A leucine lies exposed on a helix of the target, a greasy spot amid glutamines and charged side chains. The target is a coiled coil domain-containing protein from Methylobacter, and the binder is an 80-residue minibinder.

Target sequence: MKQREVYEHKLQTQLDEWNAAIDQLKVRADQAEADAKVEYDKHIDELRQKQQIALSKLEELRQAGDEAWENLKADVEAASNSLGESVNLATARFK

Starting binder: DRPLFKKAAAISEALQEGVGDSPELRKKMVGELEALVLKIKDPFRRRHLIVNISYLADKAKDPEYAKALTDAIAKVKASN

Folding the sequences together gives this model.
């Protein structure tokens, strides 16, 4: 199996795990009292935006030729890390 | 899957930008998006489009539009 395919699968797995975490946060937001729900929905919206960015960059990486792949790898890693940090912060904030 | 995915992604982007201000047009676009996603075999691309539809549903203000979006998610998840 090619190393880039192994790495791309690792990133897919990471994004799936964060998707699951975001889905859990959405459940908590939907169960929250009205005042907390407004704030939680704002954070969910921000997480979804970062999620879409990371997914789009990974799709671009998966389609890239070998030279472009090396250049795009850093962008995908940065988007993935930013999403993960935001998920962790939201998890700490949601009661 | 690539041509289908690009078309589905374009539809979801148009909905996010507010194209289709009429409720009828938005519901038609959701139907087209759903049909495209159901034809996509790559699990990663399907999950990506489910995320896009989820974002639309989160922001939807019209109840019928929101229901069409959540119904589409349910159908796509049930199909594979």
């Amino acid at each position: 199996m090619k190393q880039r395919e192994v790495y791309e699968h690792k990133l897919q797995t990471q994004l799936d795990e964060w998707n699951a975490a975001i889905d859990q946060l959405k459940v908590r937001a939907d169960q929250a009292e009205a005042d907390a729900k407004v704030e939680y929905d704002k954070h969910i919206d921000e997480l979804r935006q970062k999620q879409q960015i990371a997914l789009s960059k990974l799709e671009e990486l998966r389609q890239a030729g070998d030279e472009a792949w090396e250049n795009l790898k850093a962008d995908v890693e940065a988007a993935s890390n930013s999403l993960g940090e935001s998920v962790n912060l939201a998890t700490a904030r949601f009661k | 899957d690539r041509p289908l995915f690009k078309k589905a992604a374009a539809i979801s982007e148009a909905l996010q930008e507010g194209v289709g201000d009429s409720p009828e047009l938005r519901k038609k676009m959701v139907g087209e998006l759903e049909a495209l996603v159901l034809k996509i075999k790559d699990p990663f691309r399907r999950r990506h489009l489910i995320v896009n539809i989820s974002y639309l549903a989160d922001k939807a203000k019209d109840p019928e539009y929101a229901k069409a979006l959540t119904d589409a998610i349910a159908k796509v998840k049930a199909s594979n």

Every structure and outcome here is a model's prediction, and none has been checked by experiment.

That leucine is the target's Leu55, and the binder's third helix covers it with Phe44, His48 and Val51. To one side, binder Tyr55, Asp58 and Lys59 meet the region around target Asp45 and Arg48. To the other, binder Asp42 and Arg45 pair with target Arg62 and Glu59. Each trial alters the template, meaning the best binder so far.

The first trial changes tyrosine 55 to glutamine, and the modelled interface deteriorates sharply. The tyrosine lies against target Asp45, Arg48, Gln49 and Gln52 and hydrogen-bonds to Asp45, whereas the variant cannot be placed reliably. Glutamine can also hydrogen-bond, so what it lacks is probably the ring's breadth and reach.

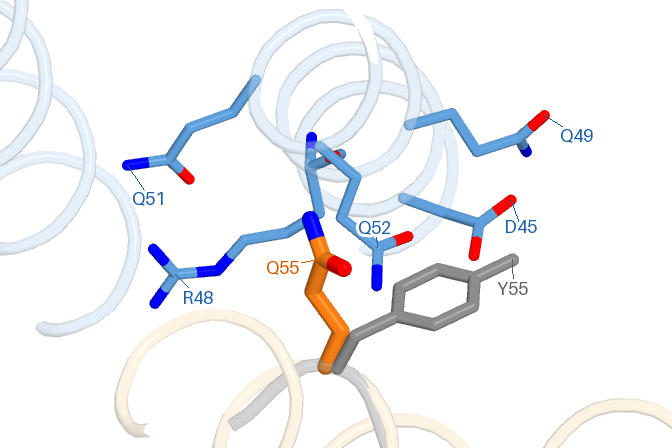
Tyrosine 55 to glutamine on the template's pose, with the old side chain gray, the new one orange, and target Asp45, Arg48, Gln49 and Gln52 blue. In every panel, a dashed line is a polar contact in that particular model; the description keeps to bonds found in a majority of the models.

Changing arginine 47 to lysine, histidine 48 to phenylalanine and isoleucine 53 to methionine scores below the template. Lys47 keeps the salt bridge to target Asp16 but fits less closely, Phe48 covers target Leu55 and Ser56 as the histidine does, and position 53 stays off the interface. No single change can be blamed.

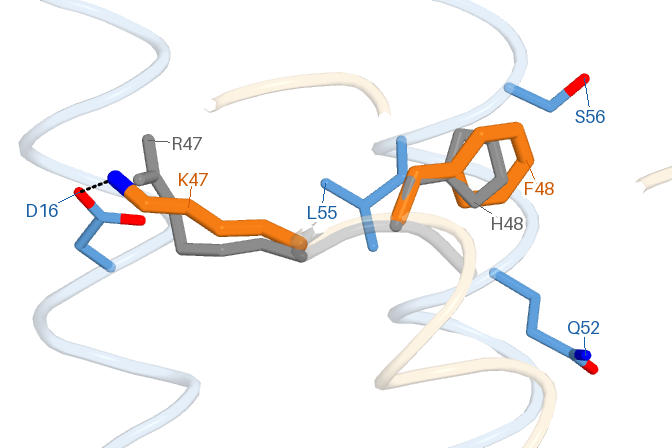
Histidine 48 to phenylalanine and arginine 47 to lysine, with target Asp16, Leu55 and Ser56.

Lysine 39 to arginine, paired with histidine 48 to phenylalanine, is strongly disfavored by the calculation. The binder's placement becomes uncertain. His48 sits over target Leu55, while Lys39, on the second helix, has no lasting target contact; the contacts do not explain so large a drop.

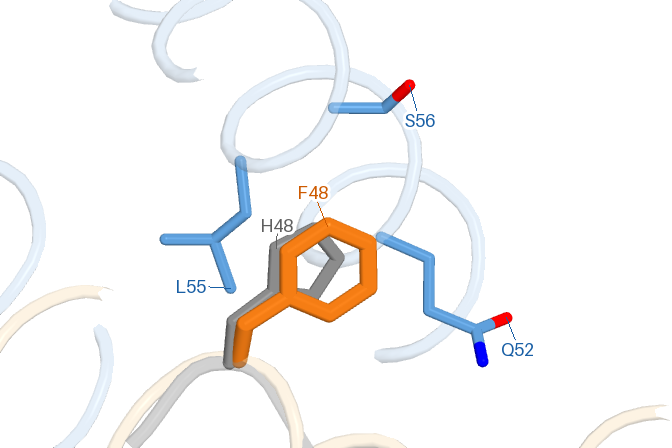
Histidine 48 to phenylalanine, beside target Gln52, Leu55 and Ser56.

Together, arginine 2 to isoleucine, aspartate 42 to glutamine and phenylalanine 44 to isoleucine are predicted to be highly deleterious. In the template, Arg2 leans on target Gln63, Asp42 pairs with Arg62, and Phe44 nestles among Gln12, Leu55, Leu58 and Arg62. Losing either charge or the ring could explain why no dependable complex emerges.

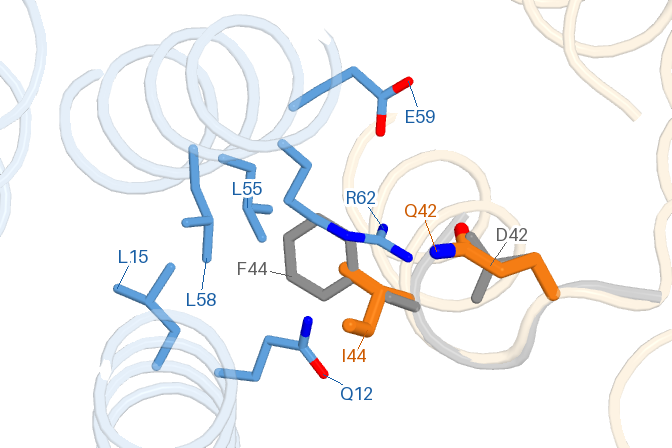
Phenylalanine 44 to isoleucine and aspartate 42 to glutamine on the template's pose, near target Leu55, Leu58 and Arg62.

With arginine 45 to tyrosine, tyrosine 55 to methionine and lysine 59 to arginine, the design scores far below the template. Its position is unresolved. Arginine could preserve Lys59's attraction to target Asp45, so the likelier costs are the missing Tyr55 ring and Arg45's salt bridge to target Glu59.

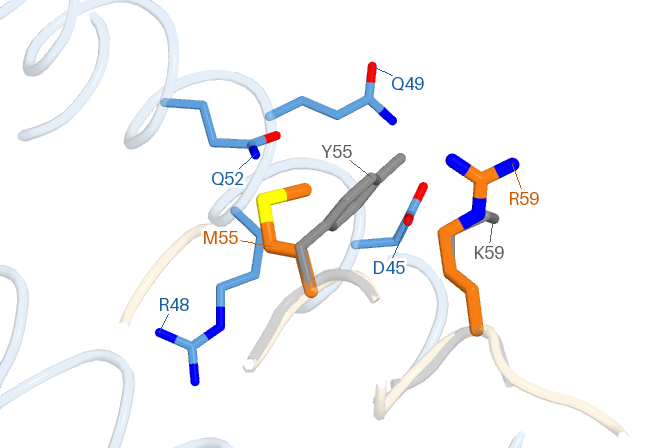
Tyrosine 55 to methionine and lysine 59 to arginine on the template's pose, near target Asp45 and Arg48.

Next come glutamine 16 to leucine, arginine 45 to lysine and valine 51 to glutamate, which the calculation heavily disfavors. No clear docking results. Gln16 only grazes target Gln52, and lysine retains the charge facing Glu59. Val51, however, rests on target Gln51 and Leu55, where burying a carboxylate would plausibly be expensive.

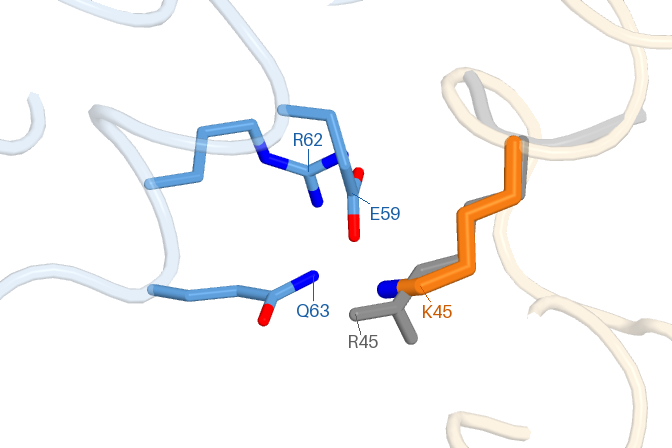
Arginine 45 to lysine on the template's pose, with target Glu59, Arg62 and Gln63.

On changing alanine 9 to lysine and histidine 48 to phenylalanine, the modelled interface improves. Lys9 reaches from the first helix to brush target Ser56, which alanine does not, and Phe48 offers target Leu55 a more hydrophobic ring. Phe48 also appears in the earlier setbacks, so its companions evidently matter. Both changes enter the template.

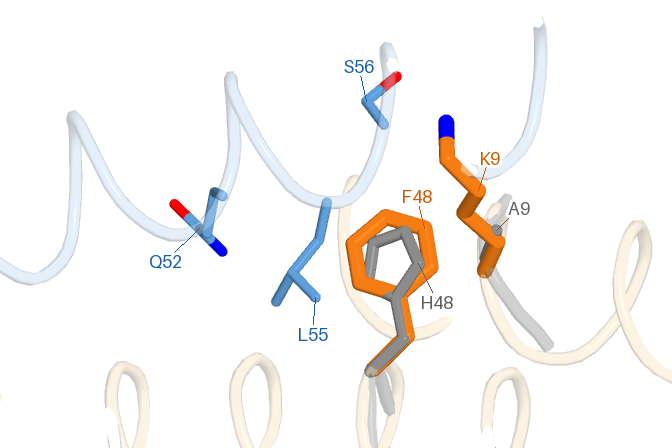
Histidine 48 to phenylalanine and alanine 9 to lysine, with target Gln52, Leu55 and Ser56.

Serine 54 to tyrosine is predicted to be severely deleterious. The serine just reaches target Arg48, and with tyrosine the model no longer settles on an arrangement. There is probably too little room for a ring.

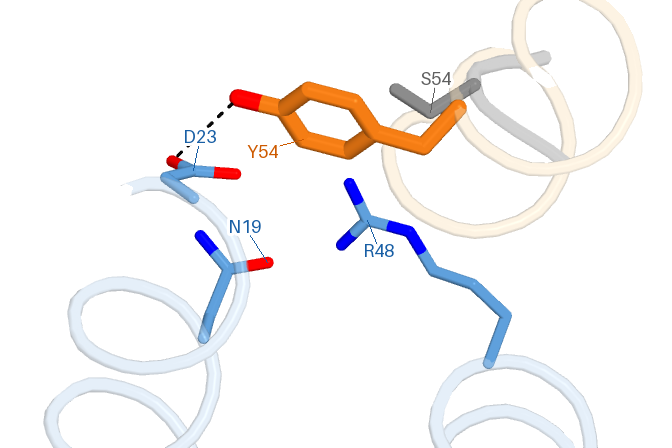
Serine 54 to tyrosine, near target Asn19, Asp23 and Arg48.

Combining phenylalanine 44 to glutamine with tyrosine 55 to asparagine scores far below the template. By now the template's Phe44 also touches target Glu59, and its Tyr55 also hydrogen-bonds to Gln49. Smaller amides presumably cannot replace these broad surfaces, and the binding mode becomes unclear.

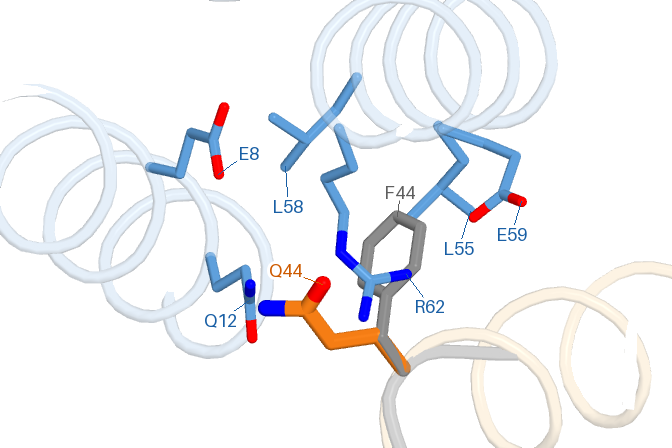
Phenylalanine 44 to glutamine on the template's pose, among target Gln12, Leu55, Leu58 and Arg62.

Serine 54 to threonine is favored by the calculation and joins the template. Contact with target Arg48 stays marginal, and binder Asp58 loses its salt bridge to target Lys26, so the contacts do not account for the gain. The added methyl may fill a small space that cannot take tyrosine.

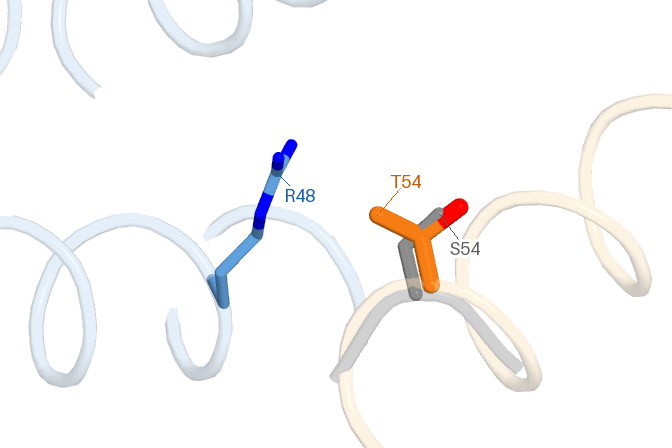
Serine 54 to threonine, beside target Arg48.

After arginine 45 to lysine, asparagine 52 to histidine and tyrosine 55 to aspartate, the modelled interface deteriorates badly. The original residues engage target Glu59, Gln52 and the Asp45 region respectively, Asn52 through a hydrogen bond. With no trustworthy structure for the variant, their contributions cannot be separated.

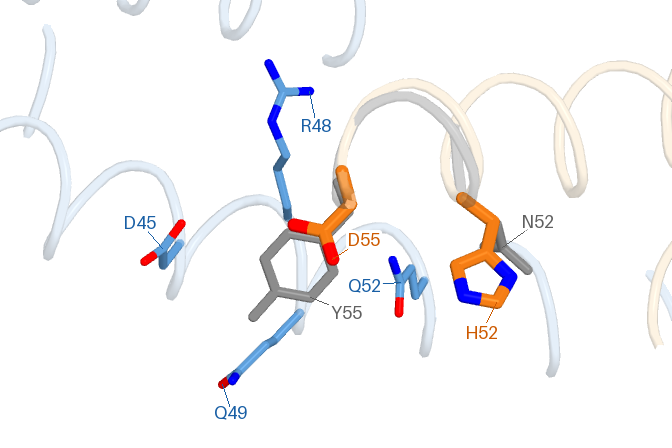
Tyrosine 55 to aspartate and asparagine 52 to histidine, with target Asp45, Arg48 and Gln52.

Tyrosine 55 to aspartate alone is strongly disfavored. This change is therefore enough to unsettle the predicted complex. It removes the ring that carries a hydroxyl to target Asp45 and Gln49, and its negative charge may also repel Asp45.

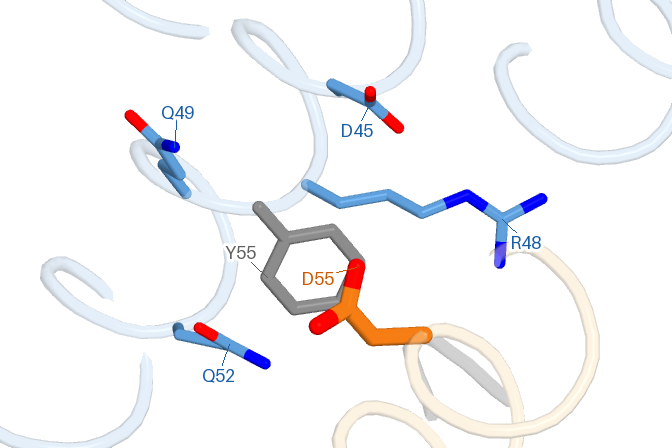
Tyrosine 55 to aspartate, facing target Asp45, Arg48, Gln49 and Gln52.

A trial of phenylalanine 44 to lysine and arginine 47 to lysine scores far below the template. The binder finds no convincing seat. Lys47 could still pair with target Asp16, so suspicion falls on Lys44, which brings a positive charge to the target's leucines and Arg62.

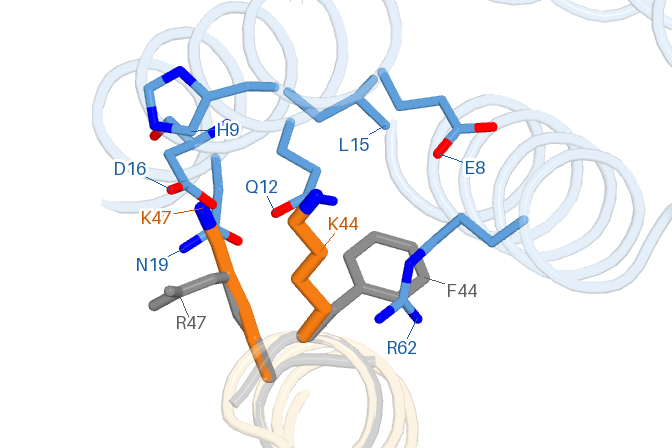
Phenylalanine 44 to lysine and arginine 47 to lysine on the template's pose, near target Gln12, Asp16 and Arg62.

Valine 19 to lysine, glycine 20 to alanine and arginine 47 to lysine are predicted to be beneficial, and all are carried forward. Here Lys47 keeps both the salt bridge and the close fit to target Asp16. Positions 19 and 20 lie in a loop without stable target contacts, so any benefit from them may be indirect, perhaps through a stiffer loop.

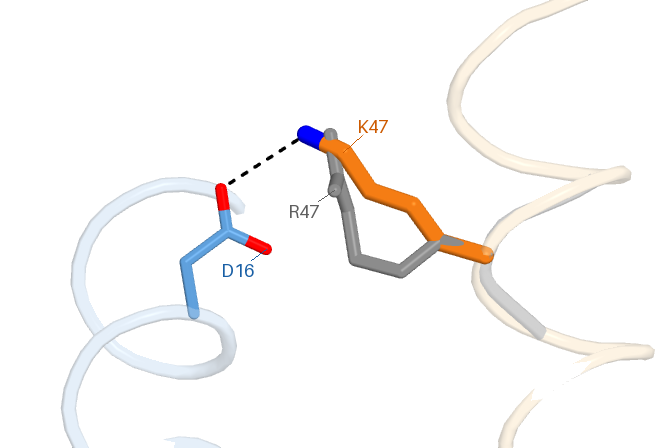
Arginine 47 to lysine, opposite target Asp16.

The modelled interface, given phenylalanine 5 to tyrosine, glutamine 16 to histidine and aspartate 58 to glutamate, deteriorates. Tyr5 still rests on target Glu59, but His16 drops the hydrogen bond that Gln16 now makes to target Gln52. The longer Glu58 keeps its bridge to target Arg48 while nearing Asp23, a likely repulsion. Other contacts fade too, including Tyr55's bond to target Gln49.

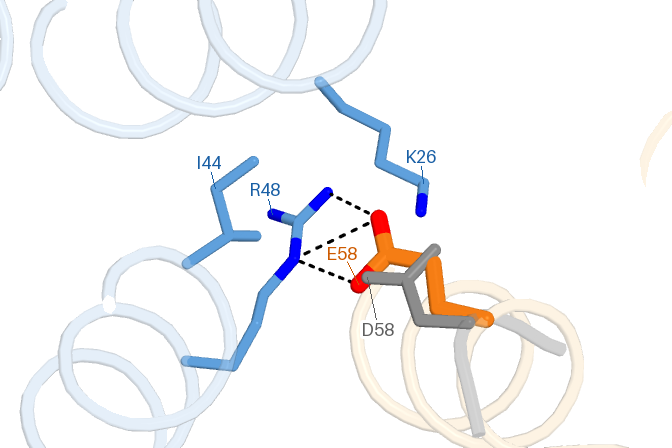
Aspartate 58 to glutamate, with target Lys26, Ile44 and Arg48.

Aspartate 42 to asparagine is heavily disfavored by the calculation. This loop residue keeps its shape but loses its charge and its salt bridge to target Arg62. Binder Arg2 also lets go of target Gln63, and Phe44 of Leu55, suggesting that the bridge holds this end of the interface in place.

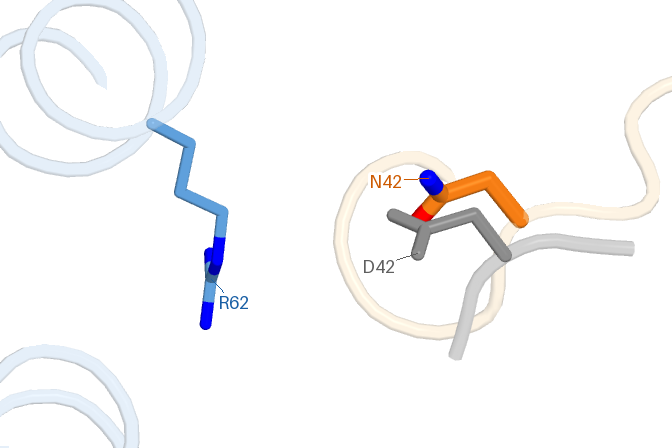
Aspartate 42 to asparagine, beside target Arg62.

Changing glutamine 16 to asparagine, phenylalanine 48 to tyrosine and lysine 59 to glutamine is predicted to be very deleterious. Tyr48 still covers target Leu55 and Ser56, but the shorter Asn16 misses Gln52. Target Asp45 trades its salt bridge with Lys59 for a hydrogen bond and loses its bond to Tyr55. These polar losses may well drive the result.

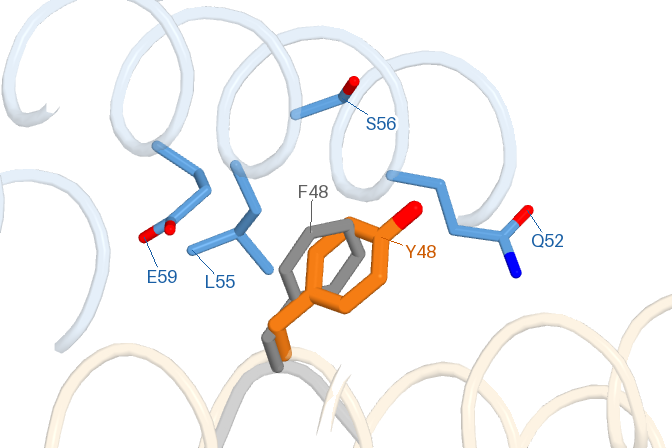
Phenylalanine 48 to tyrosine, with target Gln52, Leu55, Ser56 and Glu59.

With glutamine 16 to arginine, threonine 54 to serine and aspartate 58 to serine, the modelled interface deteriorates greatly. Arg16 only skims target Gln52, and Ser54 loses touch with Arg48. Ser58 hydrogen-bonds to target Asp45, while Tyr55 stops doing so. That seems poor compensation for Asp58's salt bridge to Arg48.

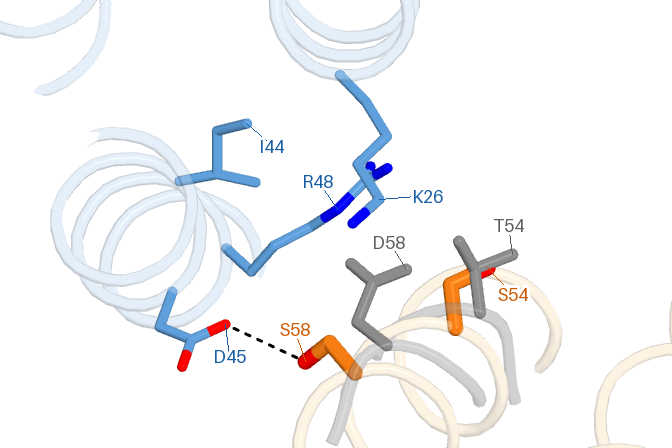
Aspartate 58 to serine and threonine 54 to serine, near target Lys26, Asp45 and Arg48.

The combination of arginine 2 to threonine, phenylalanine 5 to tyrosine and valine 51 to asparagine scores far below the template. Its docking is indeterminate. Threonine is probably too short for Arg2's hydrogen bond to target Gln63, and asparagine puts a polar group against target Leu55, though neither effect is isolated.

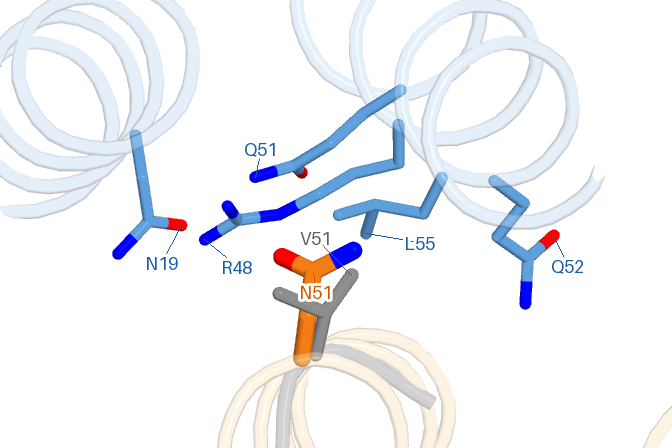
Valine 51 to asparagine on the template's pose, near target Gln51, Gln52 and Leu55.

The best design overall comes from the fourteenth trial and scores far above the start. It carries alanine 9 to lysine, valine 19 to lysine, glycine 20 to alanine, arginine 47 to lysine, histidine 48 to phenylalanine and serine 54 to threonine.

Final binder: DRPLFKKAKAISEALQEGKADSPELRKKMVGELEALVLKIKDPFRRKFLIVNITYLADKAKDPEYAKALTDAIAKVKASN

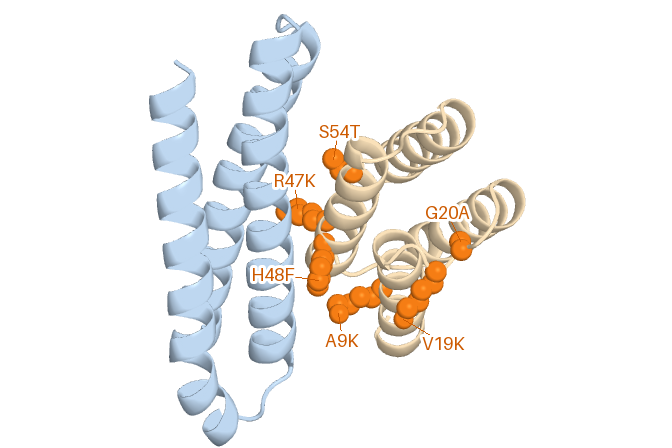
The final complex, with the target pale blue, the binder pale orange and the changed side chains as orange spheres.

The predictions favor a binder that covers target Leu55 with hydrophobic side chains, here Phe44, Phe48 and Val51, and lays Tyr55 along the stretch from target Asp45 to Gln52. Around that core they favor complementary charges: binder Asp42 against Arg62, Arg45 against Glu59, lysine or arginine at 47 against Asp16, Asp58 against Arg48, and Lys59 against Asp45. Binder Gln16 and Asn52 add hydrogen bonds to target Gln52, as Arg2 does to Gln63.

Single changes give the clearest guidance: keep the tyrosine at binder position 55, the negative charge at 42, and a compact residue such as threonine at 54. Less certainly, because the evidence comes from combined changes, the calculations disfavor losing the ring at 44, placing polar or charged groups at 51, and lengthening or neutralizing Asp58.